# Redesigning a minibinder for an Anaerovirgula multivorans regulatory protein

The target was the C-terminal region of a transcriptional regulatory protein from Anaerovirgula multivorans.

Target sequence: MKDTASKEIFEQGYFILDTSQAILKVNGEEVECTAKELELLEFFCSNPNKVFTAAHIYDSVWGLPGYGGDKTVTIHISKLRKKLLDDIKPYKVIINLRGIGYKFIPPRS

Starting minibinder: QRRRRLLAALLGPGSEELKEDLAVILDDADEDETEDDIFRYFYSYLETEFGPITRREARLIRRMVREALRRRRQ

All structures and binding outcomes here were computed, and none has been measured.

Design 1. With Val24→Ile + Arg40→Glu, the complex was predicted to bind less tightly than the baseline, the starting minibinder. On the binder's second helix, Ile24 kept valine's contacts with target Thr74 and Ile75 and added Ser78. On the third helix, Glu40 still lay against target Tyr67 but lacked arginine's hydrogen bond to it. That loss was a plausible cause, though the paired replacements could not be separated.

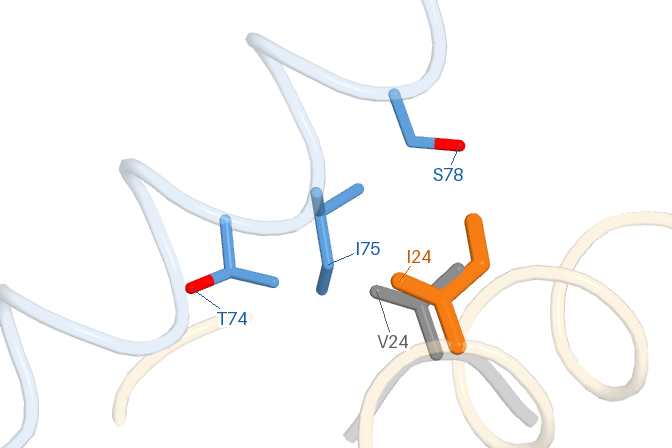
Val24→Ile beside target Thr74, Ile75 and Ser78, with the old side chain gray, the new one orange and target residues blue. Throughout, dashed lines are the polar contacts of just the one model drawn; the description keeps to bonds found in a majority of the models.

Design 2. Asp28→Trp rendered the binder far less potent in the prediction. Asp28, on the second helix, had formed a salt bridge and a backbone hydrogen bond with target Lys71 while resting against Thr74. The variant could not be placed reliably on the target, perhaps because a bulky indole did not fit this polar spot.

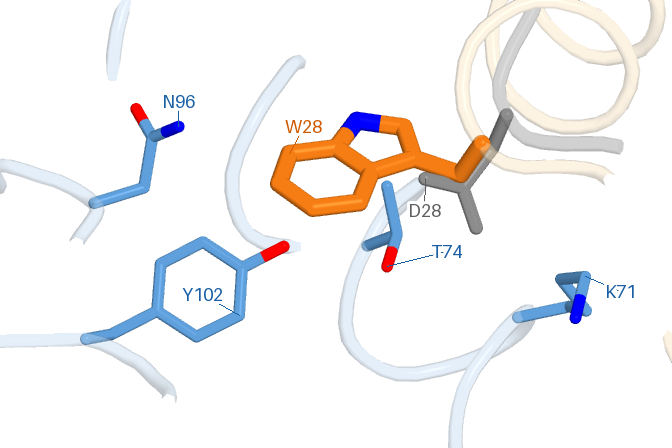
Asp28→Trp with target Lys71, Thr74, Asn96 and Tyr102.

Design 3. There was reason to expect that Arg40→Glu alone weakened binding. Arginine had both hydrogen-bonded to and leaned on target Tyr67, whereas the shorter, acidic glutamate held no consistent contact. This replacement could therefore have accounted for the first design's result, leaving the effect of binder Ile24 uncertain.

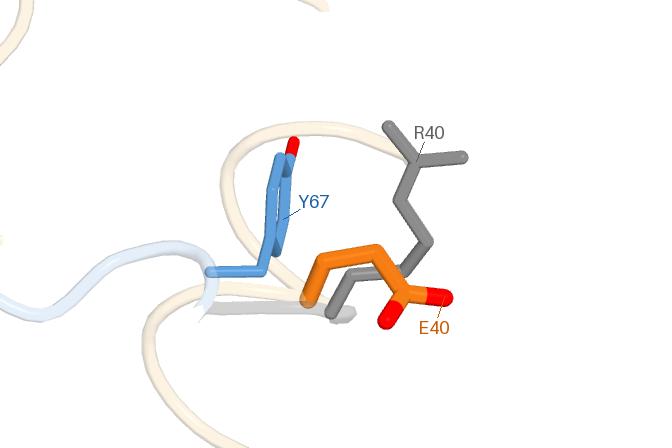
Arg40→Glu next to target Tyr67.

Design 4. Asp28→Lys + Tyr41→Phe underperformed the baseline in predicted binding. Binder Lys28 touched target Thr74 but lost both links to Lys71, and it put a positive charge near that lysine. Phe41, on the third helix, kept tyrosine's contacts with target Tyr67, Gly68 and Lys71. The charge reversal was the likelier culprit, but it was not tested alone.

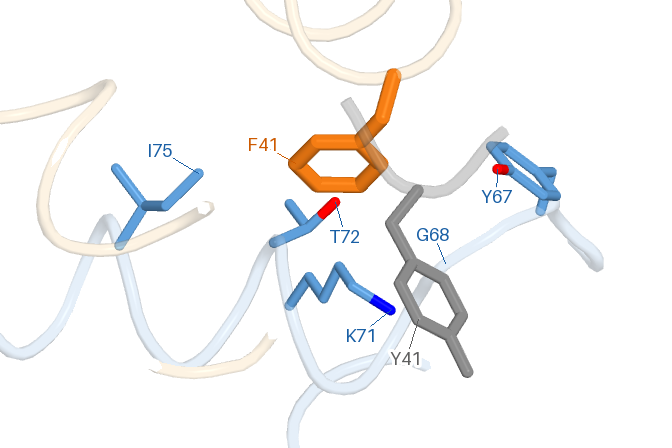
Tyr41→Phe among target Tyr67, Gly68, Lys71, Thr72 and Ile75.

Design 5. Leu22→Ile + Asp28→Ser + Thr48→Ile was computed to be favorable for binding and became the baseline. Binder Ser28 kept the backbone hydrogen bond to target Lys71, traded the salt bridge for another hydrogen bond, and removed a negative charge near target Asp70. On the third helix, Thr48 had only grazed target Tyr58 and Trp62, while the more hydrophobic Ile48 settled against Tyr58. Neither residue at binder position 22 held a target contact. No single replacement could claim the gain.

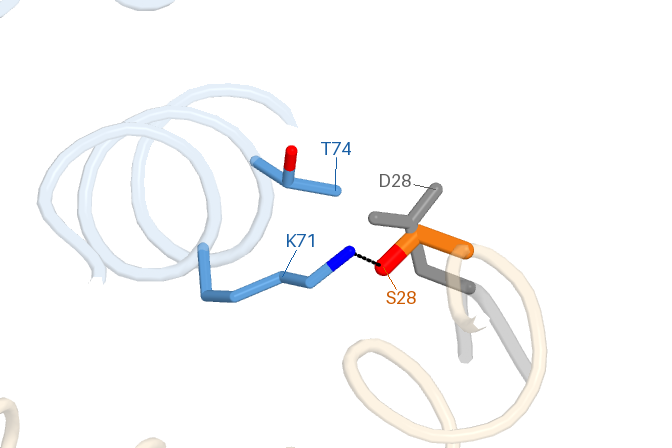
Asp28→Ser beside target Lys71 and Thr74.

Design 6. Met64→Ile in the binder was expected to lower affinity. Neither side chain at this fourth-helix position engaged the target, so the contacts did not explain the result. Branched isoleucine may have suited the binder's own packing less well than flexible methionine.

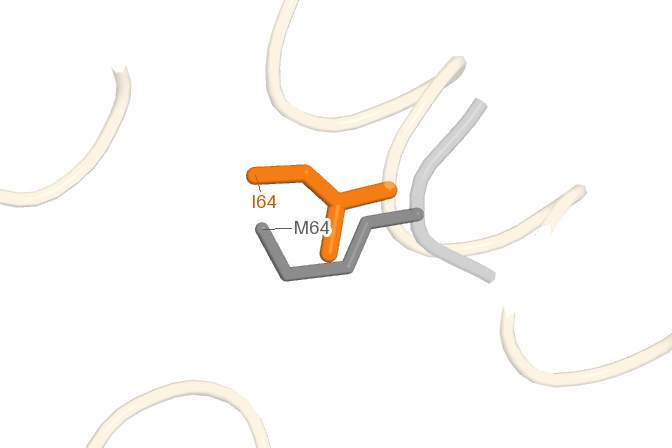
Met64→Ile, with no target residue close enough to draw.

Design 7. The Arg3→Pro variant was predicted to bind about as tightly as the baseline and was not kept. The position lay at the start of the binder's first helix, with no lasting target contact before or after. Proline is often tolerated in a helix's first turn, which may explain the indifference.

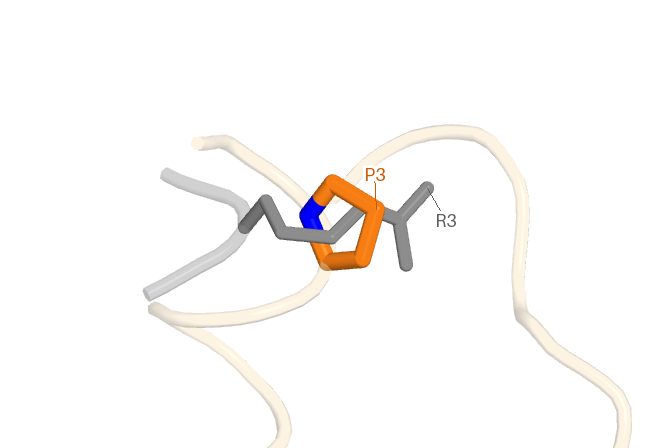
Arg3→Pro, with the old binder laid onto the new pose and no target residue near enough to draw.

Design 8. Ala29→Glu made the modelled binder much less potent. Alanine, in the loop after the second helix, had only brushed target Lys71, and glutamate formed a salt bridge with it. That gain did not explain the drop. One possibility was that another negative charge disturbed a binder loop already rich in acidic residues.

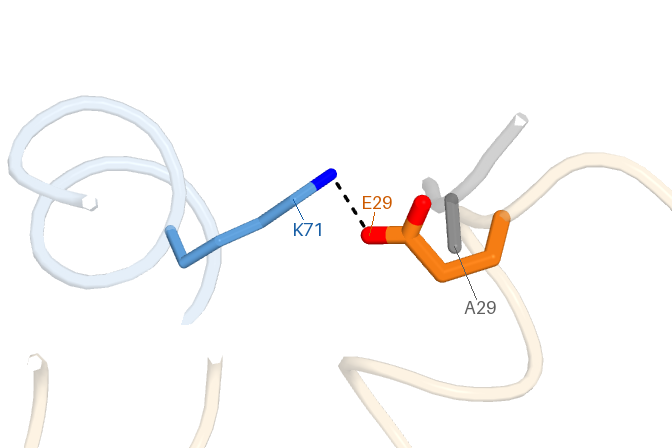
Ala29→Glu next to target Lys71.

Design 9. The calculations suggested that Tyr41→Gln + Ile61→Ala strengthened binding, and both replacements entered the baseline. Binder Gln41 touched only target Lys71, giving up tyrosine's contacts with Tyr67 and Gly68. Position 61, on the fourth helix, had no steady target contact either way. Elsewhere, binder Ser44 gained a hydrogen bond to the backbone of target Gly68, binder Ile48 reached target Thr72, and binder Arg40 stopped packing against target Tyr67. The third helix may have seated better, though either replacement could have been responsible.

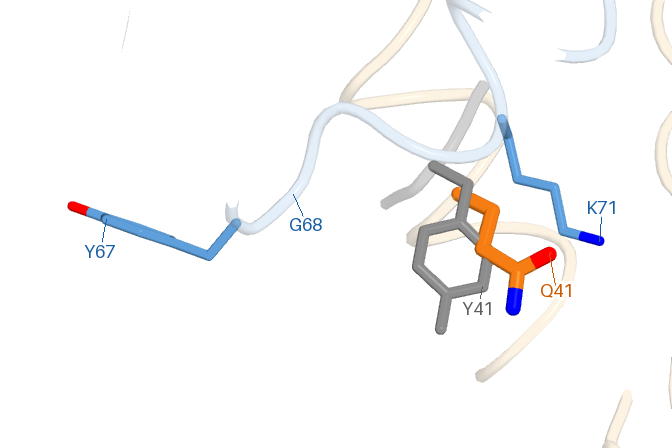
Tyr41→Gln with target Tyr67, Gly68 and Lys71.

Design 10. Ile48→Val roughly matched the baseline in predicted binding, and isoleucine stayed. The binder's smaller valine lay against target Tyr67 instead of Tyr58 and Thr72. Both side chains are hydrophobic and branch at the beta carbon, which may have let one stand in for the other.

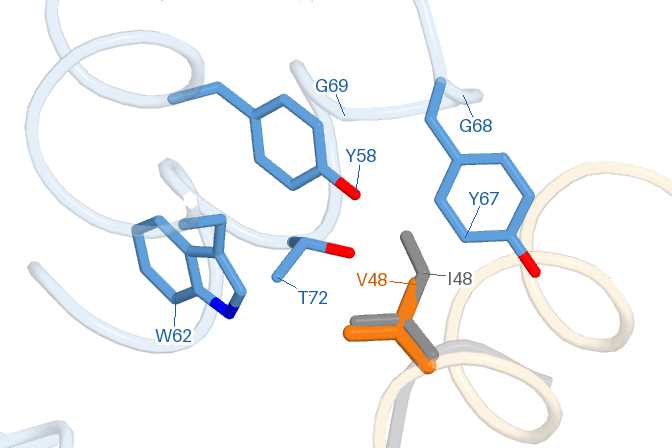
Ile48→Val among target Tyr58, Trp62, Tyr67, Gly68, Gly69 and Thr72.

Design 11. Ile48→Leu was computed to be strongly unfavorable. Leucine touched the same target residues, Tyr58 and Thr72, but binder Ser44 lost its hydrogen bond to the backbone of target Gly68. The contacts hardly explained so large a drop. Leucine branches one carbon farther out than isoleucine or valine, so shape may have mattered as much as hydrophobicity.

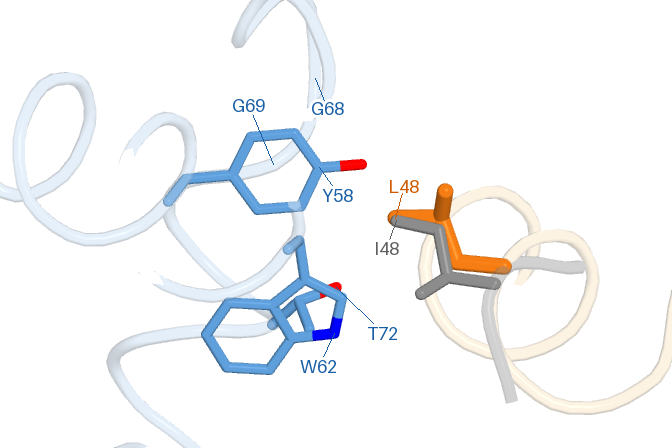
Ile48→Leu among target Tyr58, Trp62, Gly68, Gly69 and Thr72.

Design 12. Ser28→Asp + Arg56→Glu was expected to leave affinity about intact, and the baseline stood. Binder Asp28 exchanged serine's hydrogen bonds to target Lys71 for a salt bridge and a contact with Thr74. Position 56, on the fourth helix, made no consistent target contact in either form. Unless the replacements offset each other, either small polar residue could partner Lys71.

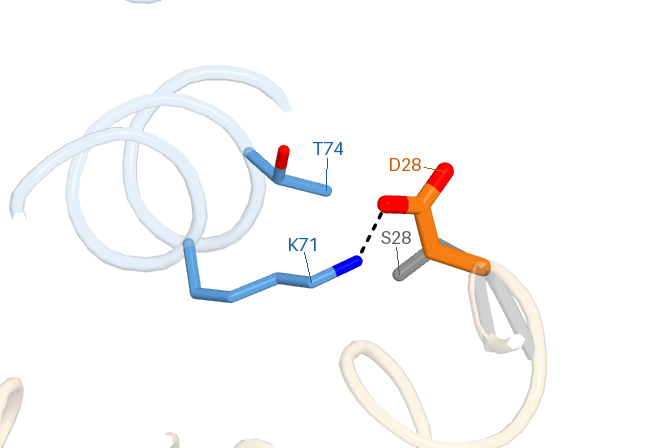
Ser28→Asp beside target Lys71 and Thr74.

Design 13. With Glu20→Arg + Val24→Trp, the complex was predicted to bind far less tightly than the baseline. On the binder's second helix, Glu20 had formed a salt bridge with target Lys82, and Val24 had nestled against target Thr74, Ile75 and Ser78. No dependable binding arrangement emerged for the variant. Charge repulsion, crowding by tryptophan, or both could have been responsible.

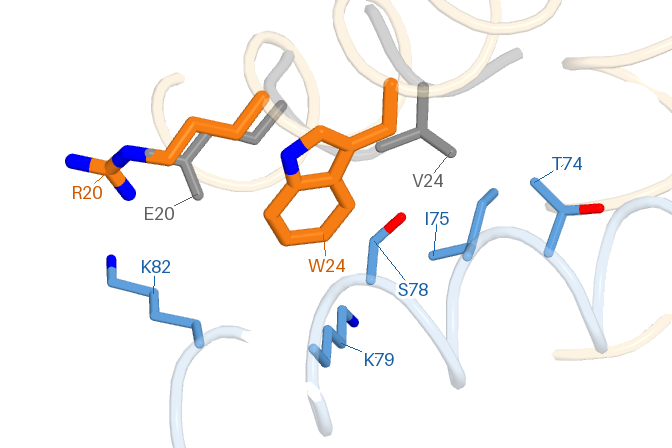
Val24→Trp and Glu20→Arg facing target Thr74, Ile75, Ser78, Lys79 and Lys82.

Design 14. Asp21→Arg + Tyr45→Met + Ile48→Asn left the binder far less potent in the model. Binder Asp21 had paired with target Lys79 and touched Ile75. On the third helix, Tyr45 had covered target Thr72 and Ile75, and Ile48 had met target Tyr58 and Thr72. The variant's position on the target was too uncertain to read contacts from. It reversed a charge, removed a ring and made a hydrophobic position polar, so the blame could not be divided.

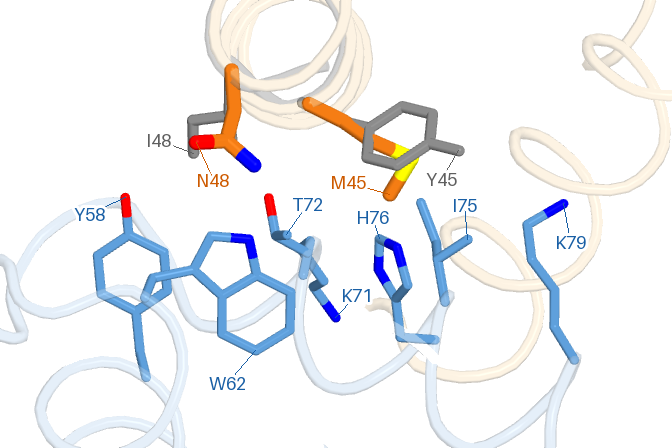
Ile48→Asn and Tyr45→Met, laid onto the earlier design's pose, with target Tyr58, Trp62, Lys71, Thr72, Ile75, His76 and Lys79.

Design 15. Ser44→Gly gave reason to expect stronger binding and joined the baseline. On the binder's third helix, glycine gave up serine's hydrogen bond to the backbone of target Gly68 and only skimmed Tyr67 and Gly68. One turn along, binder Ile48 gained a contact with target Gly68. Removing the side chain probably let the helix sit closer to this target loop, which appeared to be worth more than the hydrogen bond.

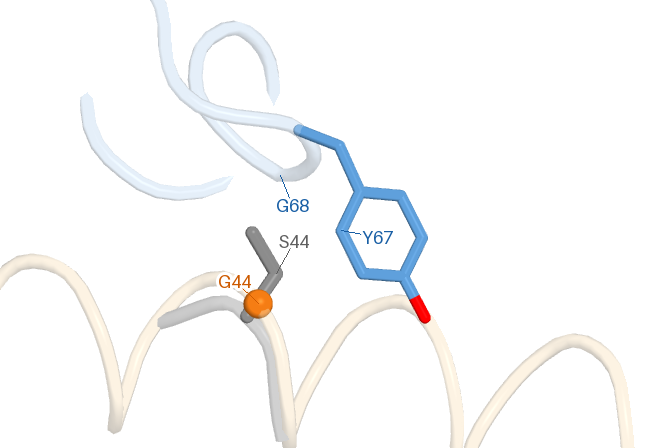
Ser44→Gly beside target Tyr67 and Gly68.

Design 16. Ser28→Asp + Ile48→Pro fell far below the baseline in predicted binding. Binder Pro48 lost isoleucine's contacts with target Tyr58, Gly66, Gly68 and Thr72. The binder shifted, bringing its Tyr45 against target His76. Binder Asp28 formed a salt bridge with target Lys71 and hydrogen-bonded to and packed against Thr74. Since aspartate had been tolerated earlier, helix-breaking proline was the likelier cause.

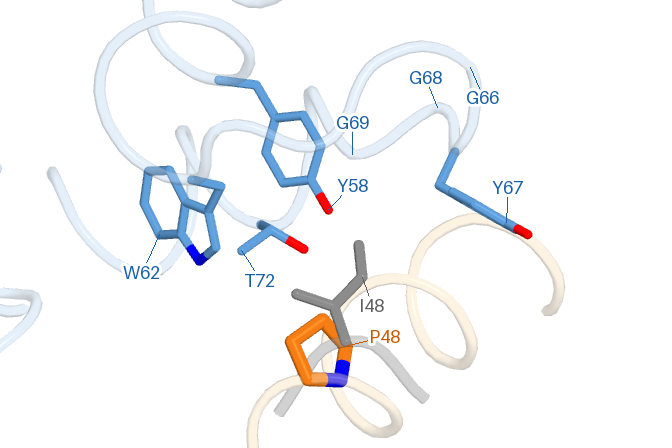
Ile48→Pro among target Tyr58, Trp62, Gly66, Tyr67, Gly68, Gly69 and Thr72.

The best overall was design 15, which carried Leu22→Ile + Asp28→Ser + Tyr41→Gln + Ser44→Gly + Thr48→Ile + Ile61→Ala. It was predicted to bind far better than the starting minibinder, with a confidently modelled interface.

Final minibinder: QRRRRLLAALLGPGSEELKEDIAVILDSADEDETEDDIFRQFYGYLEIEFGPITRREARLARRMVREALRRRRQ

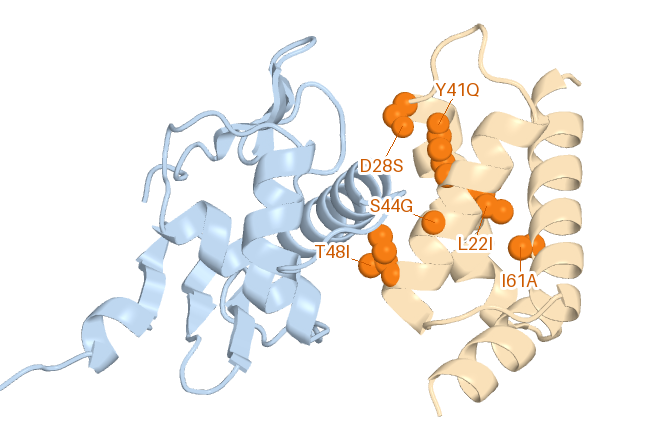
The whole final complex, with the target pale blue, the binder pale orange and side chains that differ from the start as orange spheres.

The predictions favored a binder that met this target with two helices. On the second helix, acidic Glu17 and Asp21 paired with target Lys79, and Glu20 with target Lys82. Compact, hydrophobic Val24 and Ile25 covered target Ile75, while a small polar residue at binder position 28, serine or aspartate, engaged target Lys71. Glu17 and Ile25 were never varied, so their importance rested on contacts alone.

On the third helix, the predictions favored arginine over glutamate at 40, beside target Tyr67, and glycine at 44, against the target's Tyr67–Gly68 loop. Position 48 suited a beta-branched hydrophobic residue, isoleucine or valine, with isoleucine reaching target Tyr58, Gly66, Gly68 and Thr72. Binder Gln41 against target Lys71 and binder Tyr45 over target Thr72 and Ile75 completed the face, though neither was tested alone.

The clearest things to avoid in the binder were tryptophan at 28, glutamate at 29 or 40, leucine at 48 and isoleucine at 64. Positive charges at 20, 21 or 28, tryptophan at 24, methionine at 45, and asparagine or proline at 48 were also suspect, but they appeared only in combinations predicted to bind worse.